The target is the phosphohistidine phosphatase SixA from Actinomycetota.

Target sequence: MVKNLILIRHGKAEPGSLDQLDEERRLTHQGLDALRAPTGFARGVSLMDDSEREHAQVWVSPAVRTHQTAQALLHVIGERPLVDKGCLWEQDSVAFLDELEQSDAQTVIAVGHIPFMNDMVELLSGACIGFKPGAMAKLSLSDPLQPGCADLSWFVQGPKA

Starting binder: MKKKSLIVNDVIIFVSKEKYFEMVEYISKNLGKEVGEDGTVDLSDKDFEELLKYIREHILKGQ

Predicted starting complex, target first:
């Protein structure tokens, strides 16, 4: 069962436009560079132990900006498959918890959007935190998977502008 | 069970009282900084990276 959950809000994205599909919005060049800098994902990854880092499955919202964010993360933790999860795009908490419950992974890193990330941390741990672009939060989950089942272990705001 | 939070630059670490005071002692002894009564401290980039390595290796390991 998933015991370690790491939640990531995608990096800083370009503003949307009426003629662009929202899922096609890209990270800004500065946003992507910031994730790759020493003050980016390397900070949060430095708090993961070897087992978490080596065995983490990476779940990604099926959007360009979340995939770009996940690719920047893989540059730090090593290459592995990215698993698209529609529940992250839909920001569907019930579906997400069902996916966690059915998973054989011990560690899941989920790359998605707000308000879902804020809401999920509050639902699982009671903590009220606001994810900035590229922020990471680690939750230690207990059985059964239900509101209040998690402890928030650490939180890293994303890279600064 | 109650945990304490250490707030270092843009990182928040949530640990037991025992681990919290281990971190406070490390910061004072090795980095020459004092953690505020609200659990906050600001470090240079170099000291911050050293602290994160310490936290991973000695505070969070085995949790």
């Amino acid at each position: 069962m998933v015991k370690n959950l790491i939640l990531i809000r995608h990096g800083k994205a370009e503003p949307g436009s009426l003629d662009q599909l929202d899922e096609e919005r890209r990270l800004t060049h500065q946003g992507l560079d910031a994730l790759r800098a020493p003050t980016g994902f390397a900070r949060g990854v430095s708090l993961m132990d070897d087992s978490e880092r080596e065995h983490a499955q990476v779940w990604v919202s099926p959007a360009v900006r979340t995939h770009q964010t996940a690719q920047a993360l893989l540059h730090v933790i090593g290459e592995r498959p990215l698993v698209d999860k529609g529940c992250l795009w839909e920001q569907d908490s019930v579906a997400f918890l069902d996916e966690l419950e059915q998973s054989d992974a011990q560690t899941v890193i989920a790359v998605g959007h707000i308000p879902f990330m804020n809401d999920m941390v509050e639902l699982l741990s009671g903590a009220c935190i606001g994810f900035k672009p590229g922020a990471m939060a680690k939750l230690s989950l207990s059985d059964p998977l239900q509101p209040g089942c998690a402890d928030l272990s650490w939180f890293v705001q994303g890279p600064k502008a | 069970m109650k945990k304490k939070s250490l707030i270092v630059n843009d990182v928040i670490i949530f640990v037991s009282k025992e681990k919290y005071f281990e971190m406070v002692e490390y910061i004072s002894k090795n980095l020459g900084k004092e953690v505020g009564e609200d659990g906050t401290v600001d470090l240079s980039d170099k000291d911050f990276e050293e602290l994160l390595k310490y936290i991973r290796e000695h505070i969070l390991k085995g949790q």

Every structure and outcome here comes from computational prediction, and none from an assay.

The first mutant, I12T, leaves computed binding about where it was. Ile12 lies in the binder's second strand, where it makes a backbone hydrogen bond with the target's Phe155 and packs against that residue. The smaller, more polar threonine keeps the hydrogen bond and gives up the packing, which suggests that the backbone matters more here than the side chain. The starting design remains the template, the best design so far, on which each new mutation is made.

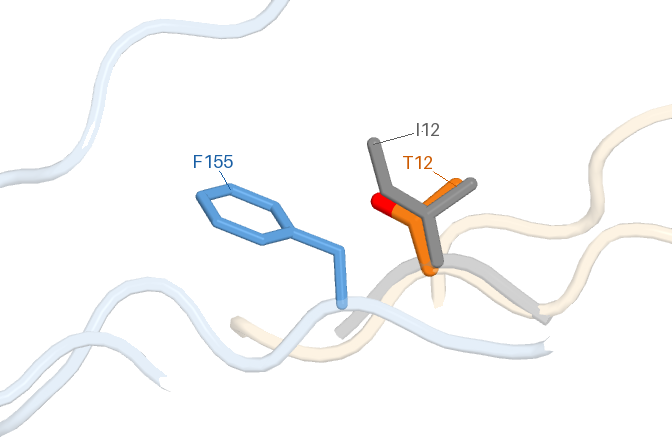
The I12T mutation beside target Phe155, with the old side chain in gray, the new one in orange and target residues in blue. The close-ups each come from a single predicted structure, whose polar contacts are dashed; only those that persist from model to model count as bonds in the text.

V11G is predicted to be roughly neutral, and the template is unchanged. Val11, in the same strand, rests against the target's Val156, whereas glycine, with no side chain, only grazes the target's Gln157. The binder also loses the backbone hydrogen bond from its Asp10 to Gln157 and the packing of its Arg56 on target Leu47 and Met48. The contacts do not explain why these losses cost so little.

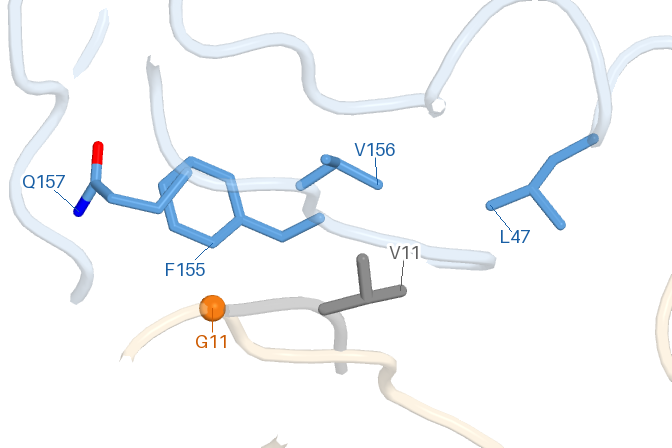
V11G with target residues Leu47, Phe155, Val156 and Gln157.

With D45E, computed binding goes up. Position 45 belongs to the binder's second helix, and both the old aspartate and the new glutamate form a salt bridge with the target's Arg43. Glutamate carries the same charge on a side chain one carbon longer, so it may reach the target more comfortably, although the contacts themselves show no difference. This mutant becomes the template.

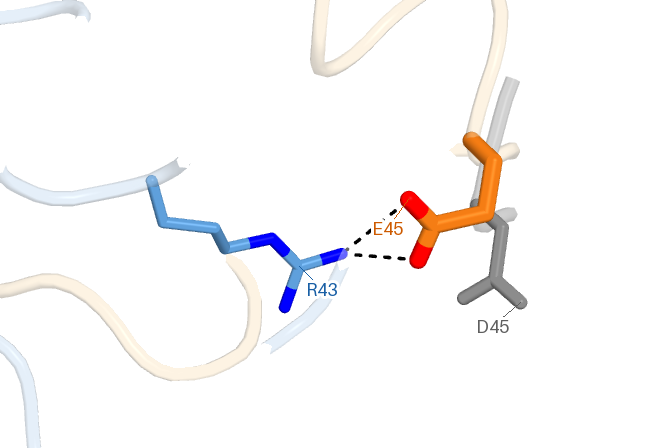
D45E and the target's Arg43.

F48W is computed to be unfavorable. The binder's Phe48, about a turn further along the helix, packs against target Arg43, and tryptophan does too. The changes appear elsewhere: binder Ile55 loses contact with target Leu47, while binder Arg56 leaves target Asp49 and comes near the like charge of target Arg53. The bulkier double ring may shift the way the helix sits on the target. Phenylalanine stays.

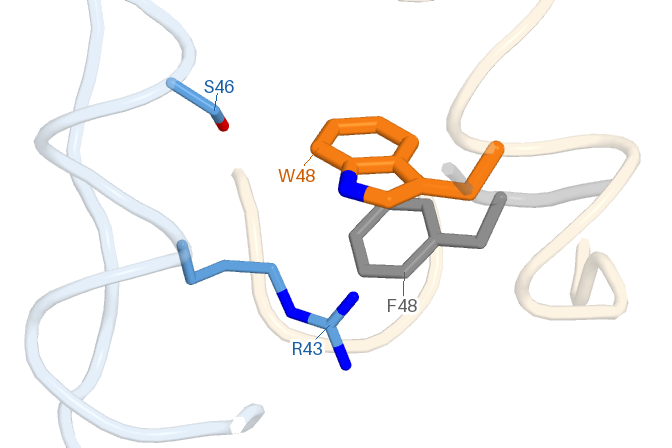
F48W near target residues Arg43 and Ser46.

The predicted effect of E49F is strongly positive. Glu49, also in the second helix, has no consistent contact with the target, but phenylalanine packs against Ala42, Arg43 and Ser46 on a target helix. Binder Leu52 gains packing on Arg43 and Ser46 as well. In exchange, the binder's Asp10 and Glu45 lose their salt bridges to Arg43, Asp10 stops packing on it, and binder Arg56 approaches target Arg53.

An arginine offers more than charge, since its hydrocarbon stem and flat guanidinium group both make good surfaces for an aromatic ring. Covering this patch seems to be worth much more than the lost salt bridges. The template now carries D45E/E49F.

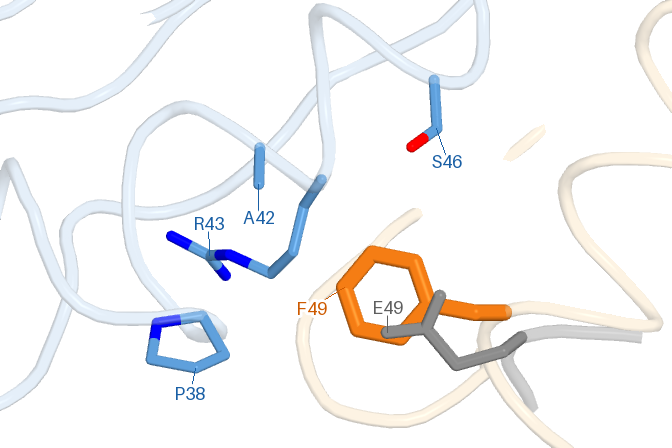
E49F with target residues Pro38, Ala42, Arg43 and Ser46.

Y54F makes no appreciable difference to predicted binding. The mutation removes a hydroxyl group from the binder's second helix, at a position where neither ring is in steady contact with the target. Belonging to a binding helix does not by itself put a residue in the interface. The template keeps its tyrosine.

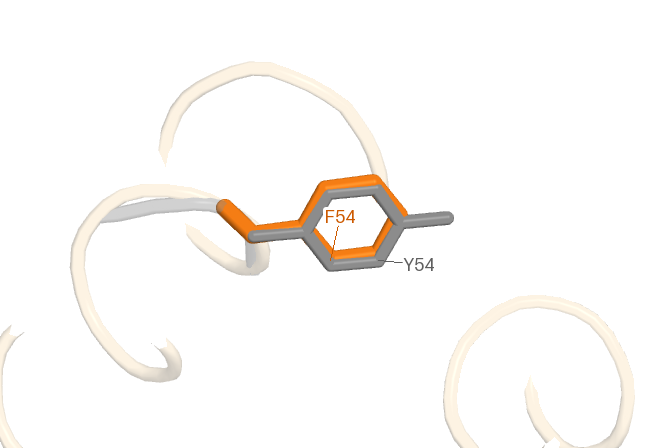
Y54F, with no target residue close enough to be drawn.

The L52I mutant is a much poorer predicted binder and is set aside. In the second helix, Leu52 spans the target's Arg43, Ser46 and Leu47. Isoleucine retains Ser46 and Leu47 but misses Arg43, and binder Ile55 also loses its packing on Leu47. Leucine and isoleucine are isomers, but isoleucine branches right next to the backbone, which changes where its bulk lies and suits a helix less well. The site appears to need leucine's particular shape, so hydrophobicity alone is not enough.

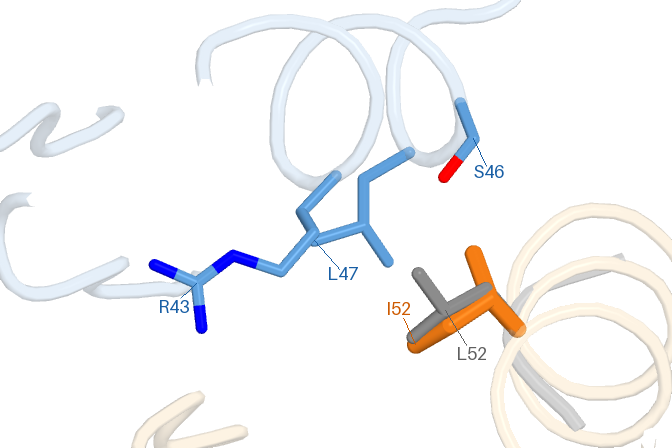
L52I with target residues Arg43, Ser46 and Leu47.

For K3Q, computed binding is essentially unchanged. Lys3, in a loop near the binder's N-terminus, only brushes the target's Asp151, and glutamine touches target Leu152 just as lightly. A salt bridge appears between binder Asp10 and target Lys160, with no evident benefit. The positive charge at this peripheral position seems to contribute little, and the mutation is not carried forward.

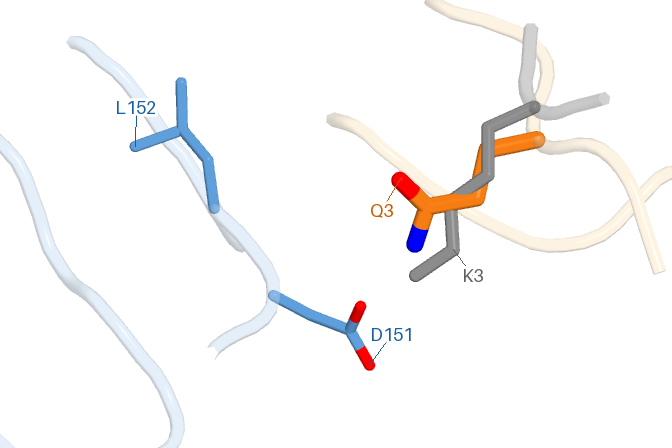
K3Q beside target residues Asp151 and Leu152.

F14L lowers computed binding. Phe14, in the binder's second strand, forms a backbone hydrogen bond with target Ser153 and packs against Leu152, Ser153 and Trp154. Leucine preserves all of this except the contact with Trp154. The salt bridge from binder Asp10 to target Lys160 appears again but does not make up the difference. The likely cost is the loss of a broad ring able to reach the tryptophan, and the template retains Phe14.

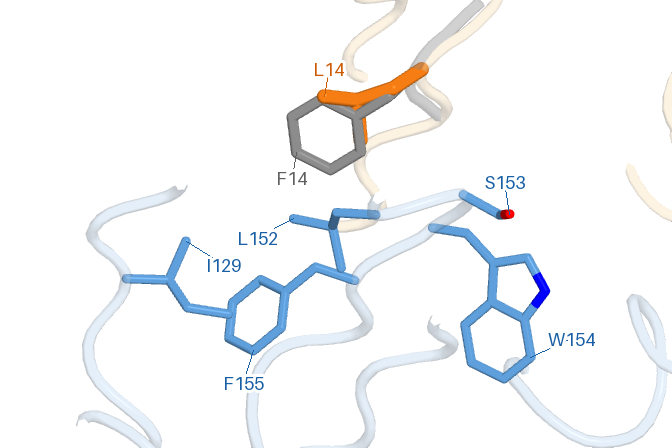
F14L with target residues Ile129, Leu152, Ser153, Trp154 and Phe155.

F49L is computed to be highly unfavorable. Where the binder's Phe49 covers target Ala42, Arg43 and Ser46, leucine makes no lasting contact at all. It is hydrophobic and well suited to a helix, but it is shorter and lacks a flat face, so it probably cannot lie across this patch. The template is left as it is.

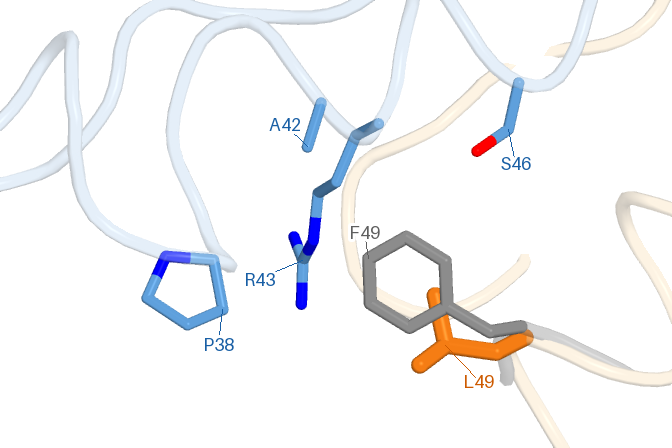
F49L and the target's Pro38, Ala42, Arg43 and Ser46.

Computed binding also drops sharply with F49M. Methionine is longer than leucine and does reach the target's Ala42, Arg43 and Ser46, but it only skims the surface on which phenylalanine packs. Reach is apparently insufficient: a thin, flexible chain covers less area than a rigid ring and gives up more freedom when held in place. Phe49 stays in the binder.

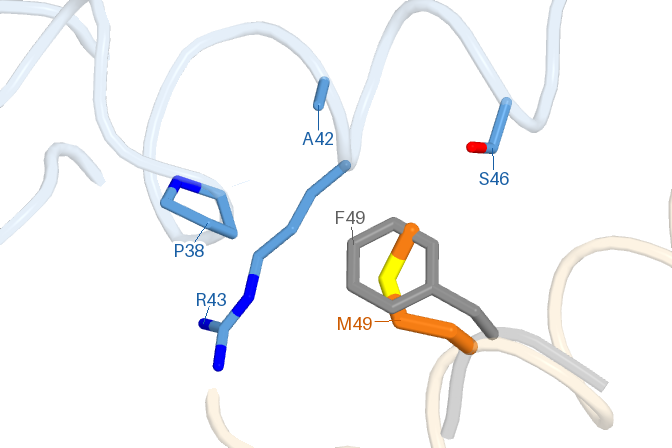
F49M near target residues Pro38, Ala42, Arg43 and Ser46.

The predicted effect of F48D is large and negative. Aspartate replaces the ring's packing on target Arg43 with a salt bridge, and binder Asp10 gains both a salt bridge and packing with the same arginine. Meanwhile the binder's Phe49 loses Ala42 and Arg43, and its Leu52 loses Arg43. Charge pairing thus comes at the expense of nonpolar packing, and it seems a poor trade. Taken with F48W, this suggests that a ring of phenylalanine's size helps the rest of the helix to seat properly. The mutation is not kept.

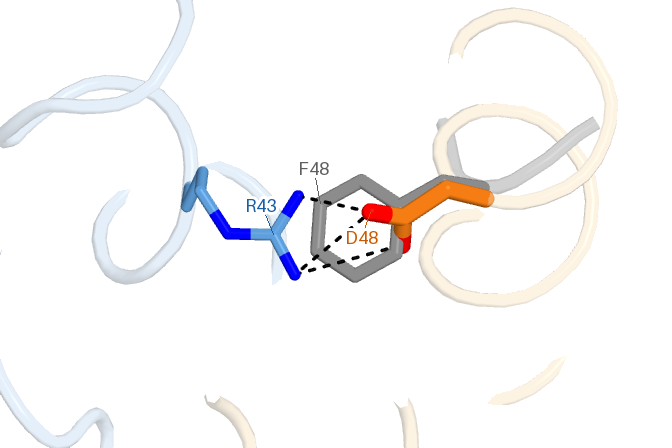
F48D and target Arg43.

F49H gives a far poorer predicted binder than the template. Histidine makes only a glancing contact with target Ser46, in place of phenylalanine's packing on Ala42, Arg43 and Ser46. Polar interactions form elsewhere: a hydrogen bond from the backbone of binder Asn9 to Arg43, and salt bridges from binder Asp10 to target Lys160 and from binder Glu45 to Arg43. They do not compensate. Histidine is aromatic but smaller and more polar, so the substitutions at position 49 together point to a need for a ring that is both broad and nonpolar. Phenylalanine is retained.

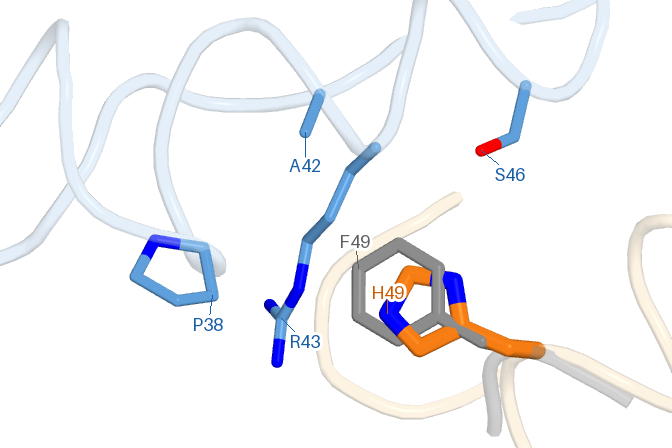
F49H with the target's Pro38, Ala42, Arg43 and Ser46.

With L52N, computed binding goes down steeply, and the template keeps Leu52. Asparagine still packs on target Ser46 and Leu47 and adds a hydrogen bond to Ser46, but like isoleucine it loses Arg43. The backbone bond between binder Asp10 and target Gln157 also disappears, as does the packing of binder Arg56 on target Met48 and Asp49. An amide must shed water to enter an interface, and one hydrogen bond may not repay that cost. Both replacements suggest that the value of leucine lies in spanning the site from Arg43 to Leu47.

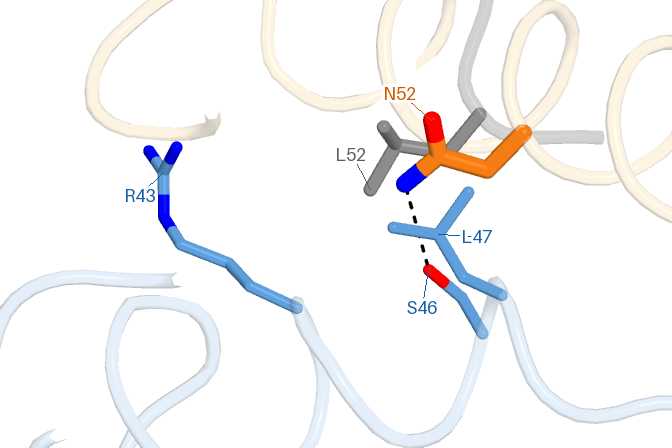
L52N beside target residues Arg43, Ser46 and Leu47.

D10G is computed to be favorable. Asp10 sits in the loop leading into the binder's second strand, and in the template its only steady contact is a backbone hydrogen bond with target Gln157. Glycine keeps that bond. In addition, the backbone of binder Asn9 now hydrogen bonds to target Arg43, and binder Glu45 packs against target Pro38. Glycine can adopt backbone angles that are difficult for other residues, which may let the loop settle closer to the target. The template becomes D10G/D45E/E49F.

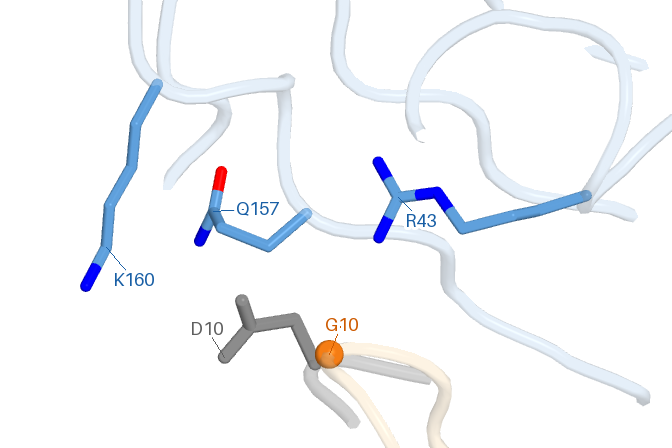
D10G with target residues Arg43, Gln157 and Lys160.

The F14V mutation has a strongly negative predicted effect and is not adopted. Valine keeps the backbone hydrogen bond to target Ser153 and the packing on Leu152, but no longer packs on Ser153 or Trp154. The binder also loses the hydrogen bonds from Asn9 to target Arg43 and from Gly10 to target Gln157, along with the contact between Glu45 and target Pro38. Although valine generally favors strands, it seems too short here. From phenylalanine to leucine to valine, the side chain covers less of the target, and the predicted penalty grows.

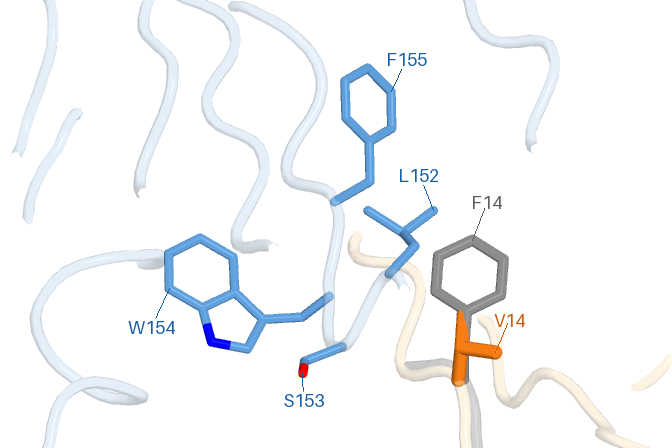
F14V with target residues Leu152, Ser153, Trp154 and Phe155.

The best design overall is D10G/D45E/E49F, a far better predicted binder than the starting design, with a confidently modelled interface.

Final binder: MKKKSLIVNGVIIFVSKEKYFEMVEYISKNLGKEVGEDGTVDLSEKDFFELLKYIREHILKGQ

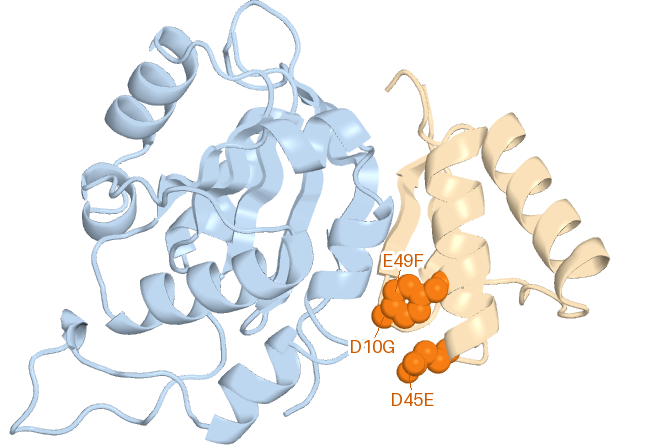
The whole final complex, with the target in pale blue, the binder in pale orange and the side chains that differ from the start as orange spheres.

The predictions favor a binder that engages two neighboring surfaces of SixA. One is the target strand from Leu152 to Val156 and the adjoining Gln157, where binder positions 10, 12 and 14 form backbone hydrogen bonds with Gln157, Phe155 and Ser153. Position 14 does best with phenylalanine, which reaches Trp154, and position 10 prefers glycine to aspartate. Positions 11 and 12 each tolerate the smaller residue tried, while the substitutions at positions 3 and 54 make little difference.

The other surface is the target helix bearing Ala42, Arg43, Ser46 and Leu47. Here the predictions favor closely fitted nonpolar side chains on the binder: phenylalanine at 48, phenylalanine at 49 and leucine at 52, all packing on Arg43. Glutamate is preferred to aspartate at binder position 45, where it ends up against target Pro38. Binder Ile13 and Ile55 also pack on target Leu47, and binder Arg56 hydrogen bonds to the backbone of target Ser46, though these positions are untested. The changes to avoid are shrinking the side chain at 14, enlarging the ring at 48, putting an aliphatic or polar residue at 49, altering the shape of leucine at 52, and giving up packing around the target's Arg43 for a salt bridge or a hydrogen bond.